Single edits to a minibinder against an Actinomycetes DUF4158 protein

The target was a DUF4158 domain-containing protein from Actinomycetes.

Target sequence: MARVLDEDELVGNWTLVGDELDQLSGRRGATKLGFALLLRFYALNGRFPTGRAELPDQAVGYVARLVDVPRLRAGAV

Starting binder sequence: SNEDLSEEEKETIANYKAYKVFMAVAKSDEKEAIKAIKKLNKRARKVLKRVLLFLREMRNDAEKEFNKMLEKLLSLL

Predicted complex (target, then binder):
């Protein structure tokens, strides 16, 4: 089910918090996005998504910007 | 056996067991991930398979985008 997320829900639910960035420290570059999305979805729902449709496009875009900005793209290593 | 557990309770437990393996994978701890996988029942293995396939697809997509960038840059030389 697709729905529009407001800014508070997007920032509150899809920002990596605490040690979540450190827990992904074994990840490099562009693959970190998949891990971050699954980690946040699990933290919010107590389960993994059953398919891509459960990941709101706004959340994917937001998380992609968060994980790409601190580490640069995979080619920058 | 677990015949007294609801289907929802069984699924929640399976997701938790898959989450433990997911965290080992996120930390690149292959030995711990293999050890945990050997203990999974069929339901948890099904959940974990979806998770690992999602991660592999995300990595494959990122590699494709990176290669597209390299090919574009090479074409300028």
């Amino acid at each position: 089910m697709a729905r529009v997320l407001d800014e508070d829900e997007l920032v509150g639910n899809w920002t990596l918090v605490g040690d979540e960035l450190d827990q992904l420290s074994g990840r490099r570059g562009a693959t970190k996005l998949g891990f971050a999305l699954l980690l946040r979805f699990y933290a919010l729902n107590g389960r993994f998504p059953t398919g891509r449709a459960e990941l709101p496009d706004q959340a994917v875009g937001y998380v992609a910007r968060l994980v790409d900005v601190p580490r640069l793209r995979a080619g920058a290593v | 056996s677990n015949e007294d557990l609801s289907e929802e309770e069984k699924e929640t437990i399976a997701n938790y067991k898959a989450y433990k393996v997911f965290m080992a994978v996120a930390k690149s701890d292959e030995k711990e991930a293999i050890k945990a996988i050997k203990k999974l029942n069929k339901r948890a293995r099904k959940v974990l398979k979806r998770v690992l396939l999602f991660l592999r697809e995300m990595r494959n997509d990122a590699e494709k985008e990176f290669n597209k960038m390299l090919e574009k840059l090479l074409s300028l030389l």

Every structure and every change in binding described here was predicted by computation, not measured.

1. Here's what N15P did to the starting binder: it lowered predicted affinity. N15, in the binder's first helix, had rested against target R47 and hydrogen-bonded to the backbone of target F48. Proline only grazed these residues and their neighbours. It cannot donate a hydrogen bond and tends to distort helices, and either could explain the loss. The starting sequence remained the working design.

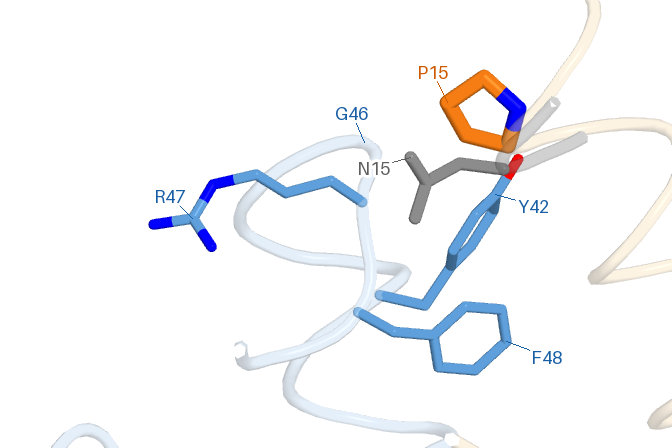
N15P is shown with the old side chain in gray, the new one in orange, and target Y42, G46, R47 and F48 in blue. Each close-up shows one of several predicted models, with close polar atoms joined by dashes; the text counts only contacts that most of the models share.

2. With F22Y, the binder was predicted to perform like the working design. F22, in helix 1, sat against a hydrophobic patch formed by target F35, L38, L39 and F48. Tyrosine kept those contacts and added hydrogen bonds to the backbone of target F35 and L39. The cost of taking its hydroxyl out of water may have cancelled their benefit. F22 stayed.

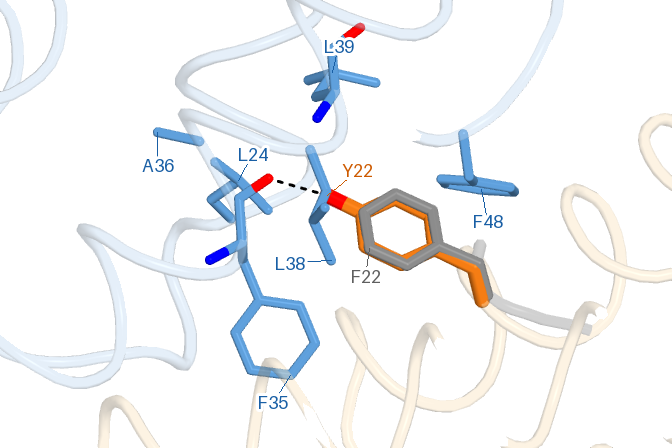
The F22Y edit is shown among target F35, L38, L39 and F48.

3. Basically, R50N left predicted binding about where it was. The binder's R50, in helix 3, had leaned on target T50, which the shorter asparagine hardly reached. That contact apparently contributed little, and the edit was not carried forward.

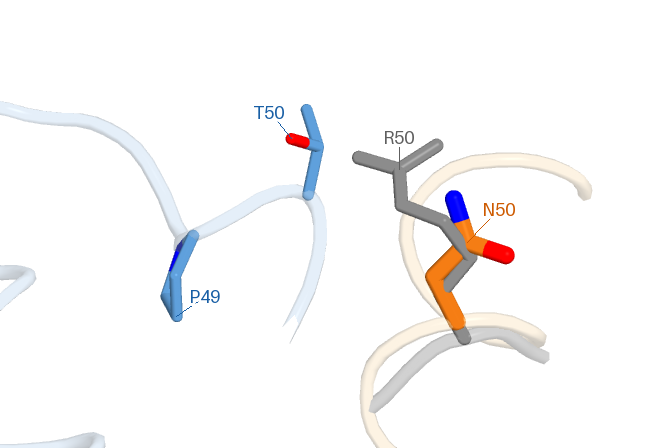
R50N appears beside target P49 and T50.

4. The N15H edit spared predicted affinity for the target. Histidine preserved both the contact with target R47 and the hydrogen bond to the backbone of target F48, while also lying against F48. Its ring can donate a hydrogen bond much as an amide does, which probably made it a fair substitute. The working design kept N15.

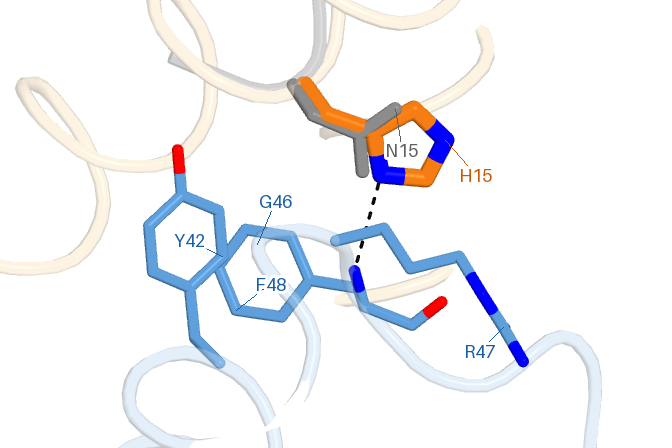
N15H is drawn with target Y42, G46, R47 and F48.

5. Here's what F66V did to this binder: it raised predicted affinity. Position 66 lay in the binder's fourth helix, and neither phenylalanine nor valine touched the target consistently in this comparison, so the contacts did not explain the gain. A smaller side chain may have let this part of the binder settle differently, but that is a guess. F66V entered the working design.

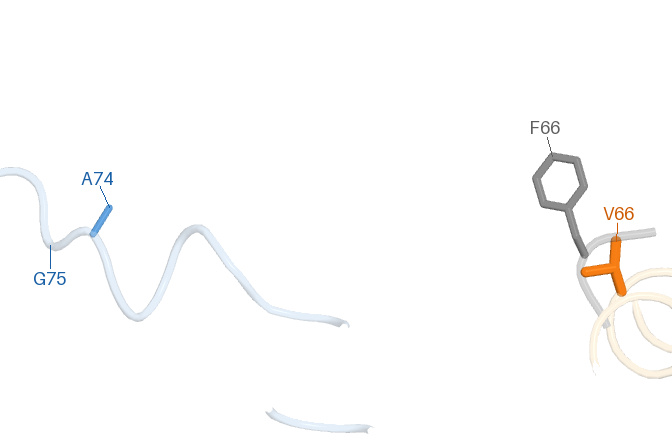
The close-up shows F66V with target A74 and G75.

6. With F22V, the binder was predicted to underperform the working design. Valine still met target F35 and F48, but it lost the ring's contacts with target L38 and L39. The binder's Y19 picked up a contact with L39, evidently without making up the difference. Since tyrosine had been tolerated, this patch seemed to need a side chain large enough to span it. F22 was retained.

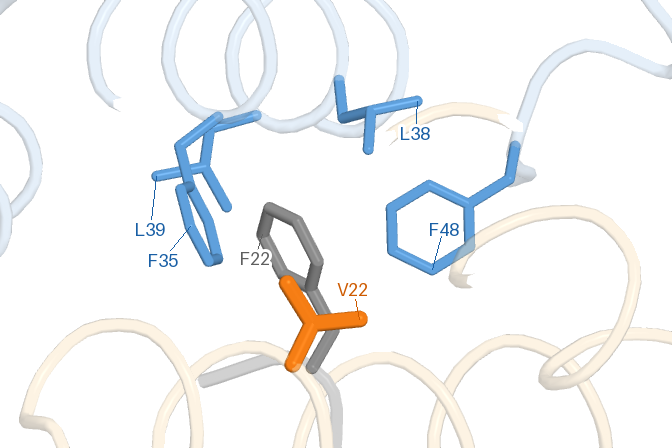
F22V is pictured alongside target F35, L38, L39 and F48.

7. Basically, N15Q made no real difference to predicted binding. Glutamine carries the same amide as asparagine on a side chain one carbon longer, and it likewise touched target R47 and hydrogen-bonded to the backbone of target F48. The site appeared to have room for the extra length, but the edit was not adopted.

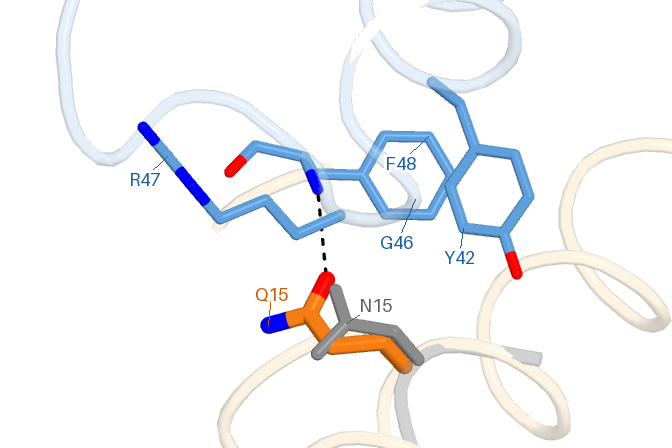
Target Y42, G46, R47 and F48 are shown around the N15Q edit.

8. The N15E edit left modelled affinity about the same. Glutamate kept the contact with target R47 and, in the model, the hydrogen bond to the backbone of target F48. A negative charge beside an arginine might look attractive, but no salt bridge appeared. Glutamate seemed to serve as just another polar residue here, and N15 stayed.

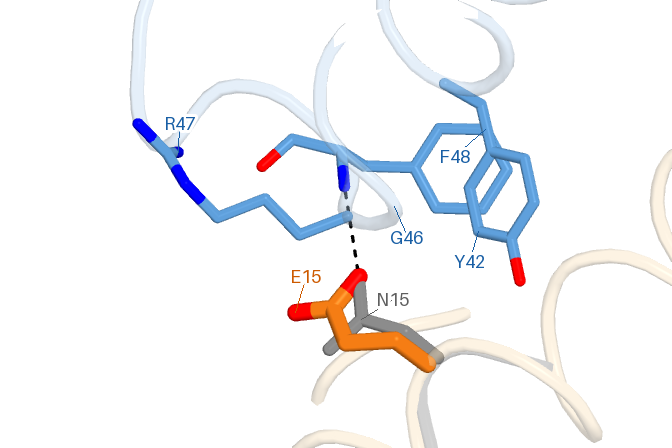
N15E is shown next to target Y42, G46, R47 and F48.

9. Here's what N15F did: it reduced predicted affinity. Phenylalanine still lay against target R47, but the hydrogen bond to the backbone of target F48 was gone. In helix 3, binder R50 lost its hold on target P49 and T50, and binder F54 lost touch with target G34. The missing bond at position 15 was a likely cause, as with proline, though the bulky ring may also have shifted the binder. The edit was dropped.

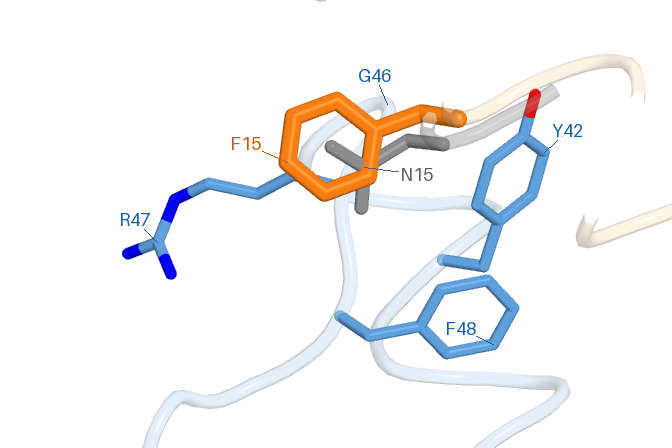
This view shows N15F with target Y42, G46, R47 and F48.

10. Carrying N15L, the binder fell short of the working design in predicted binding. Leucine also touched target R47 without bonding to the backbone of target F48. Binder F54 gained contacts with target P49, G51 and R52, while binder S28 lost its hydrogen bond to target R27 and binder R50 again let go of target P49 and T50. Every replacement that kept the bond at position 15 had held level, and every one that lost it had done worse, suggesting that polarity mattered more than size. N15 remained.

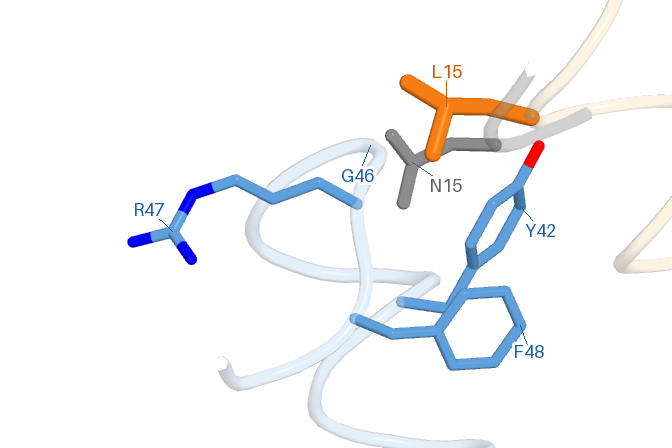
N15L appears with target Y42, G46, R47 and F48.

11. Basically, M23L pushed predicted binding neither up nor down. Methionine and leucine at this helix 1 position both rested against target Q23. The two are nonpolar and similar in volume, so they probably covered that surface about equally well. The working design kept M23.

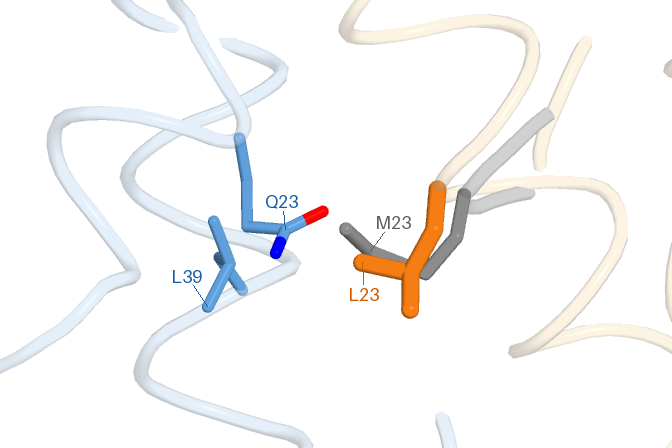
The M23L edit is drawn beside target Q23 and L39.

12. The A26L edit boosted predicted affinity for the target. In the binder's first helix, A26 had touched target F35 and used its backbone to hydrogen-bond with target R27. Leucine kept both interactions and also reached target Q23. The larger nonpolar side chain probably filled space that alanine had left open, outweighing the loss of a hydrogen bond from binder R50 to the backbone of target P49. A26L joined F66V in the working design.

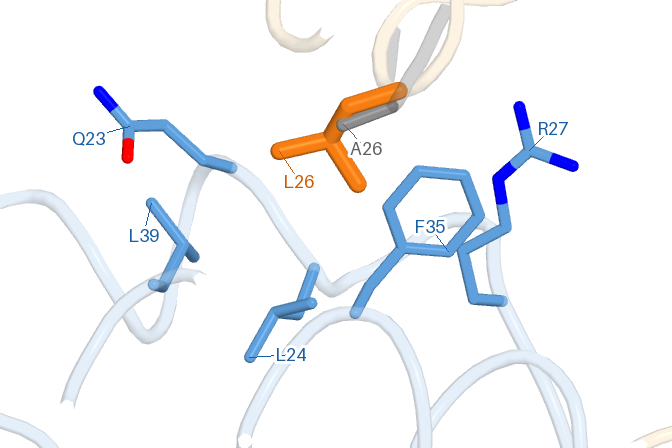
A26L is shown among target Q23, L24, R27, F35 and L39.

13. Here's what V25A did to this binder: it kept predicted affinity essentially unchanged. Like valine, alanine at this helix 1 position touched target F35 and made a hydrogen bond from its backbone to target R27. That bond required no particular side chain, and valine's extra methyl groups seemed to add little. V25 was kept.

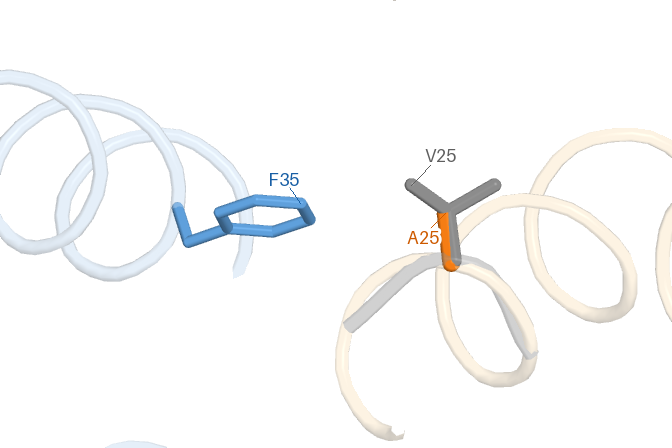
V25A is pictured with target F35.

14. With M58L, the binder was expected to bind about as well as the working design. M58, in helix 3, had lain against target L33 and G34, whereas leucine met target A30 and L33. Binder L26 also gained a contact with target L39. This looked like an even trade of nonpolar contacts, and the edit was set aside.

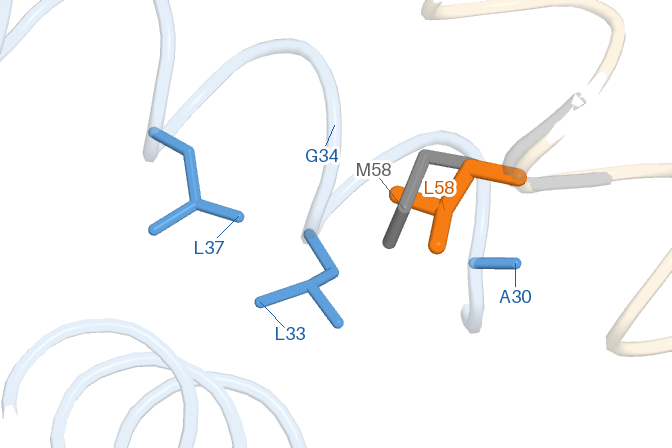
M58L is shown alongside target A30, L33, G34 and L37.

15. Basically, L55F pushed predicted binding sharply downward. The binder's L55, in helix 3, had nestled against target G34, F35 and L38. Phenylalanine touched the same residues, so the contacts alone did not explain such a large drop. Glycine leaves only a shallow hollow on a helix, and a rigid ring may have been too bulky to sit where leucine had fitted. The binder kept L55.

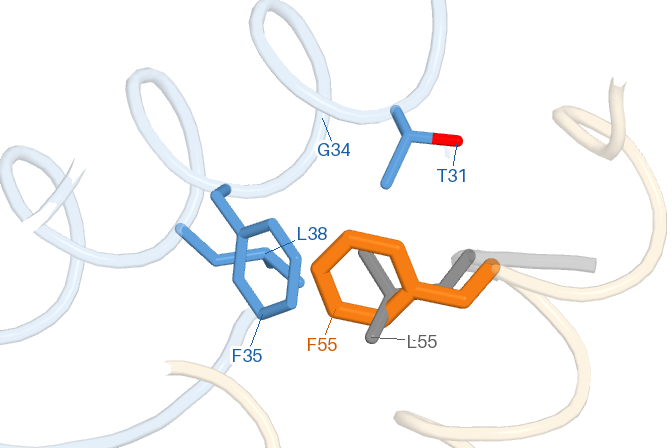
The binder's L55F edit appears with target T31, G34, F35 and L38.

16. The Y19F edit preserved predicted affinity. Y19, in the binder's first helix, had sat against target Y42 and F48. Phenylalanine held on to both aromatic partners and also touched target L39. The ring therefore seemed to do the work, with little help from the hydroxyl. Y19 stayed in place.

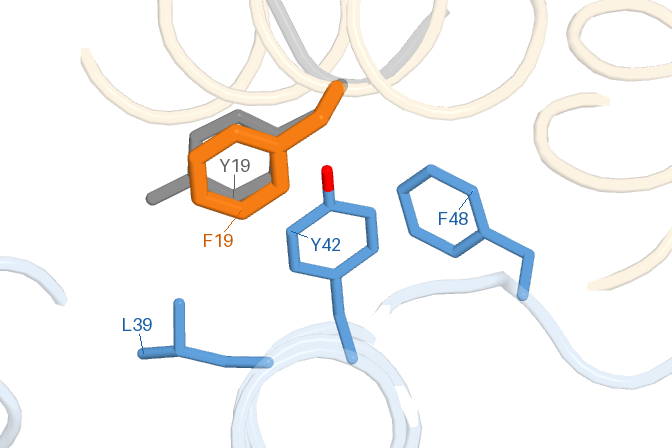
Y19F is drawn with target L39, Y42 and F48.

17. Here's what A18L did: it increased predicted affinity. Alanine and leucine at this helix 1 position both touched target F48, but leucine probably covered more of the ring. Nearby, binder N15 moved its hydrogen bond from the backbone of target F48 to that of target G46. Binder V25 and L26 lost their backbone hydrogen bonds to target R27, with L26 now resting against that arginine instead. Given these shifts, the gain could not be pinned on any one contact. A18L was added to the working design.

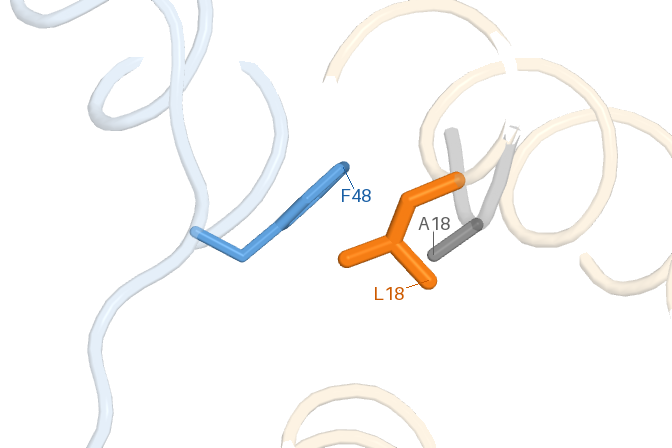
The A18L edit is shown beside target F48.

18. With M58L, this time alongside A18L, the binder was predicted to match the working design. Methionine had touched target A30, L33 and G34, and of these leucine kept only A30. Its backbone stayed bonded to that of target T31 and made a further hydrogen bond to the same residue, while binder V51 gained a contact with target L38. Gains and losses again appeared to balance, so M58 remained.

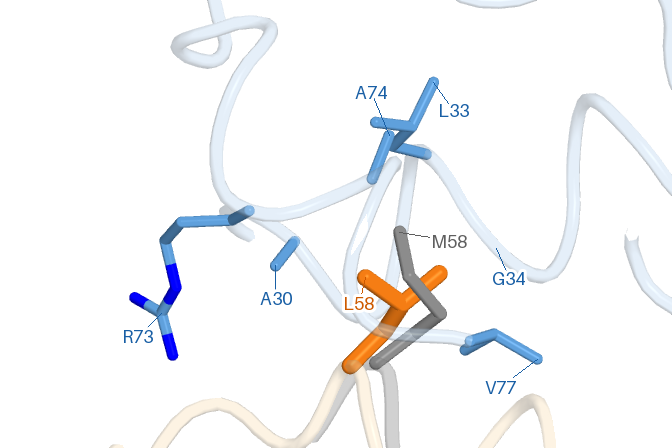
M58L is pictured with target A30, L33, G34, R73, A74 and V77.

The best design overall carried A18L, A26L and F66V. It was predicted to bind far better than the starting binder, and its interface was modelled with confidence.

Final binder sequence: SNEDLSEEEKETIANYKLYKVFMAVLKSDEKEAIKAIKKLNKRARKVLKRVLLFLREMRNDAEKEVNKMLEKLLSLL

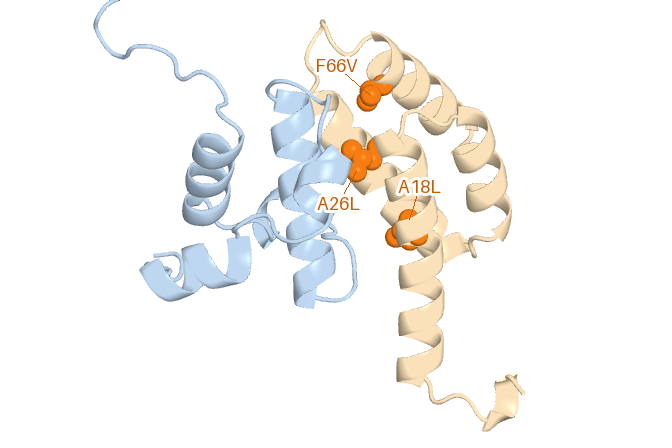
The whole final complex is shown with the target in pale blue, the binder in pale orange, and the side chains that differ from the start as orange spheres.

In that model, binder helices 1 and 3 covered a hydrophobic surface built around target F35, L38, L39 and F48. Binder L26 reached target Q23, L24, R27 and F35, and binder V66 now touched target F35 as well. The binder's loop after helix 3 added polar contacts: N60 and A62 made backbone hydrogen bonds to target T31 and R28 respectively, and E63 formed a salt bridge with target R27. Those loop positions were never edited, so their importance remained untested.

For this target, the predictions favored nonpolar side chains sized to their sites. On the binder, that meant an aromatic ring at 22 to span the hydrophobic patch, leucine over alanine at 18 and 26, leucine at 55 against target G34, and valine over phenylalanine at 66. At binder position 15 they favored a polar side chain able to hydrogen-bond to the target's backbone between G46 and F48, with N, H, Q and E about equal. Binder positions 19, 23, 25, 50 and 58 tolerated the replacements tried, without a predicted gain. The choices to avoid, according to the predictions, were proline or a nonpolar residue at 15, a small side chain such as valine at 22, and above all phenylalanine at 55.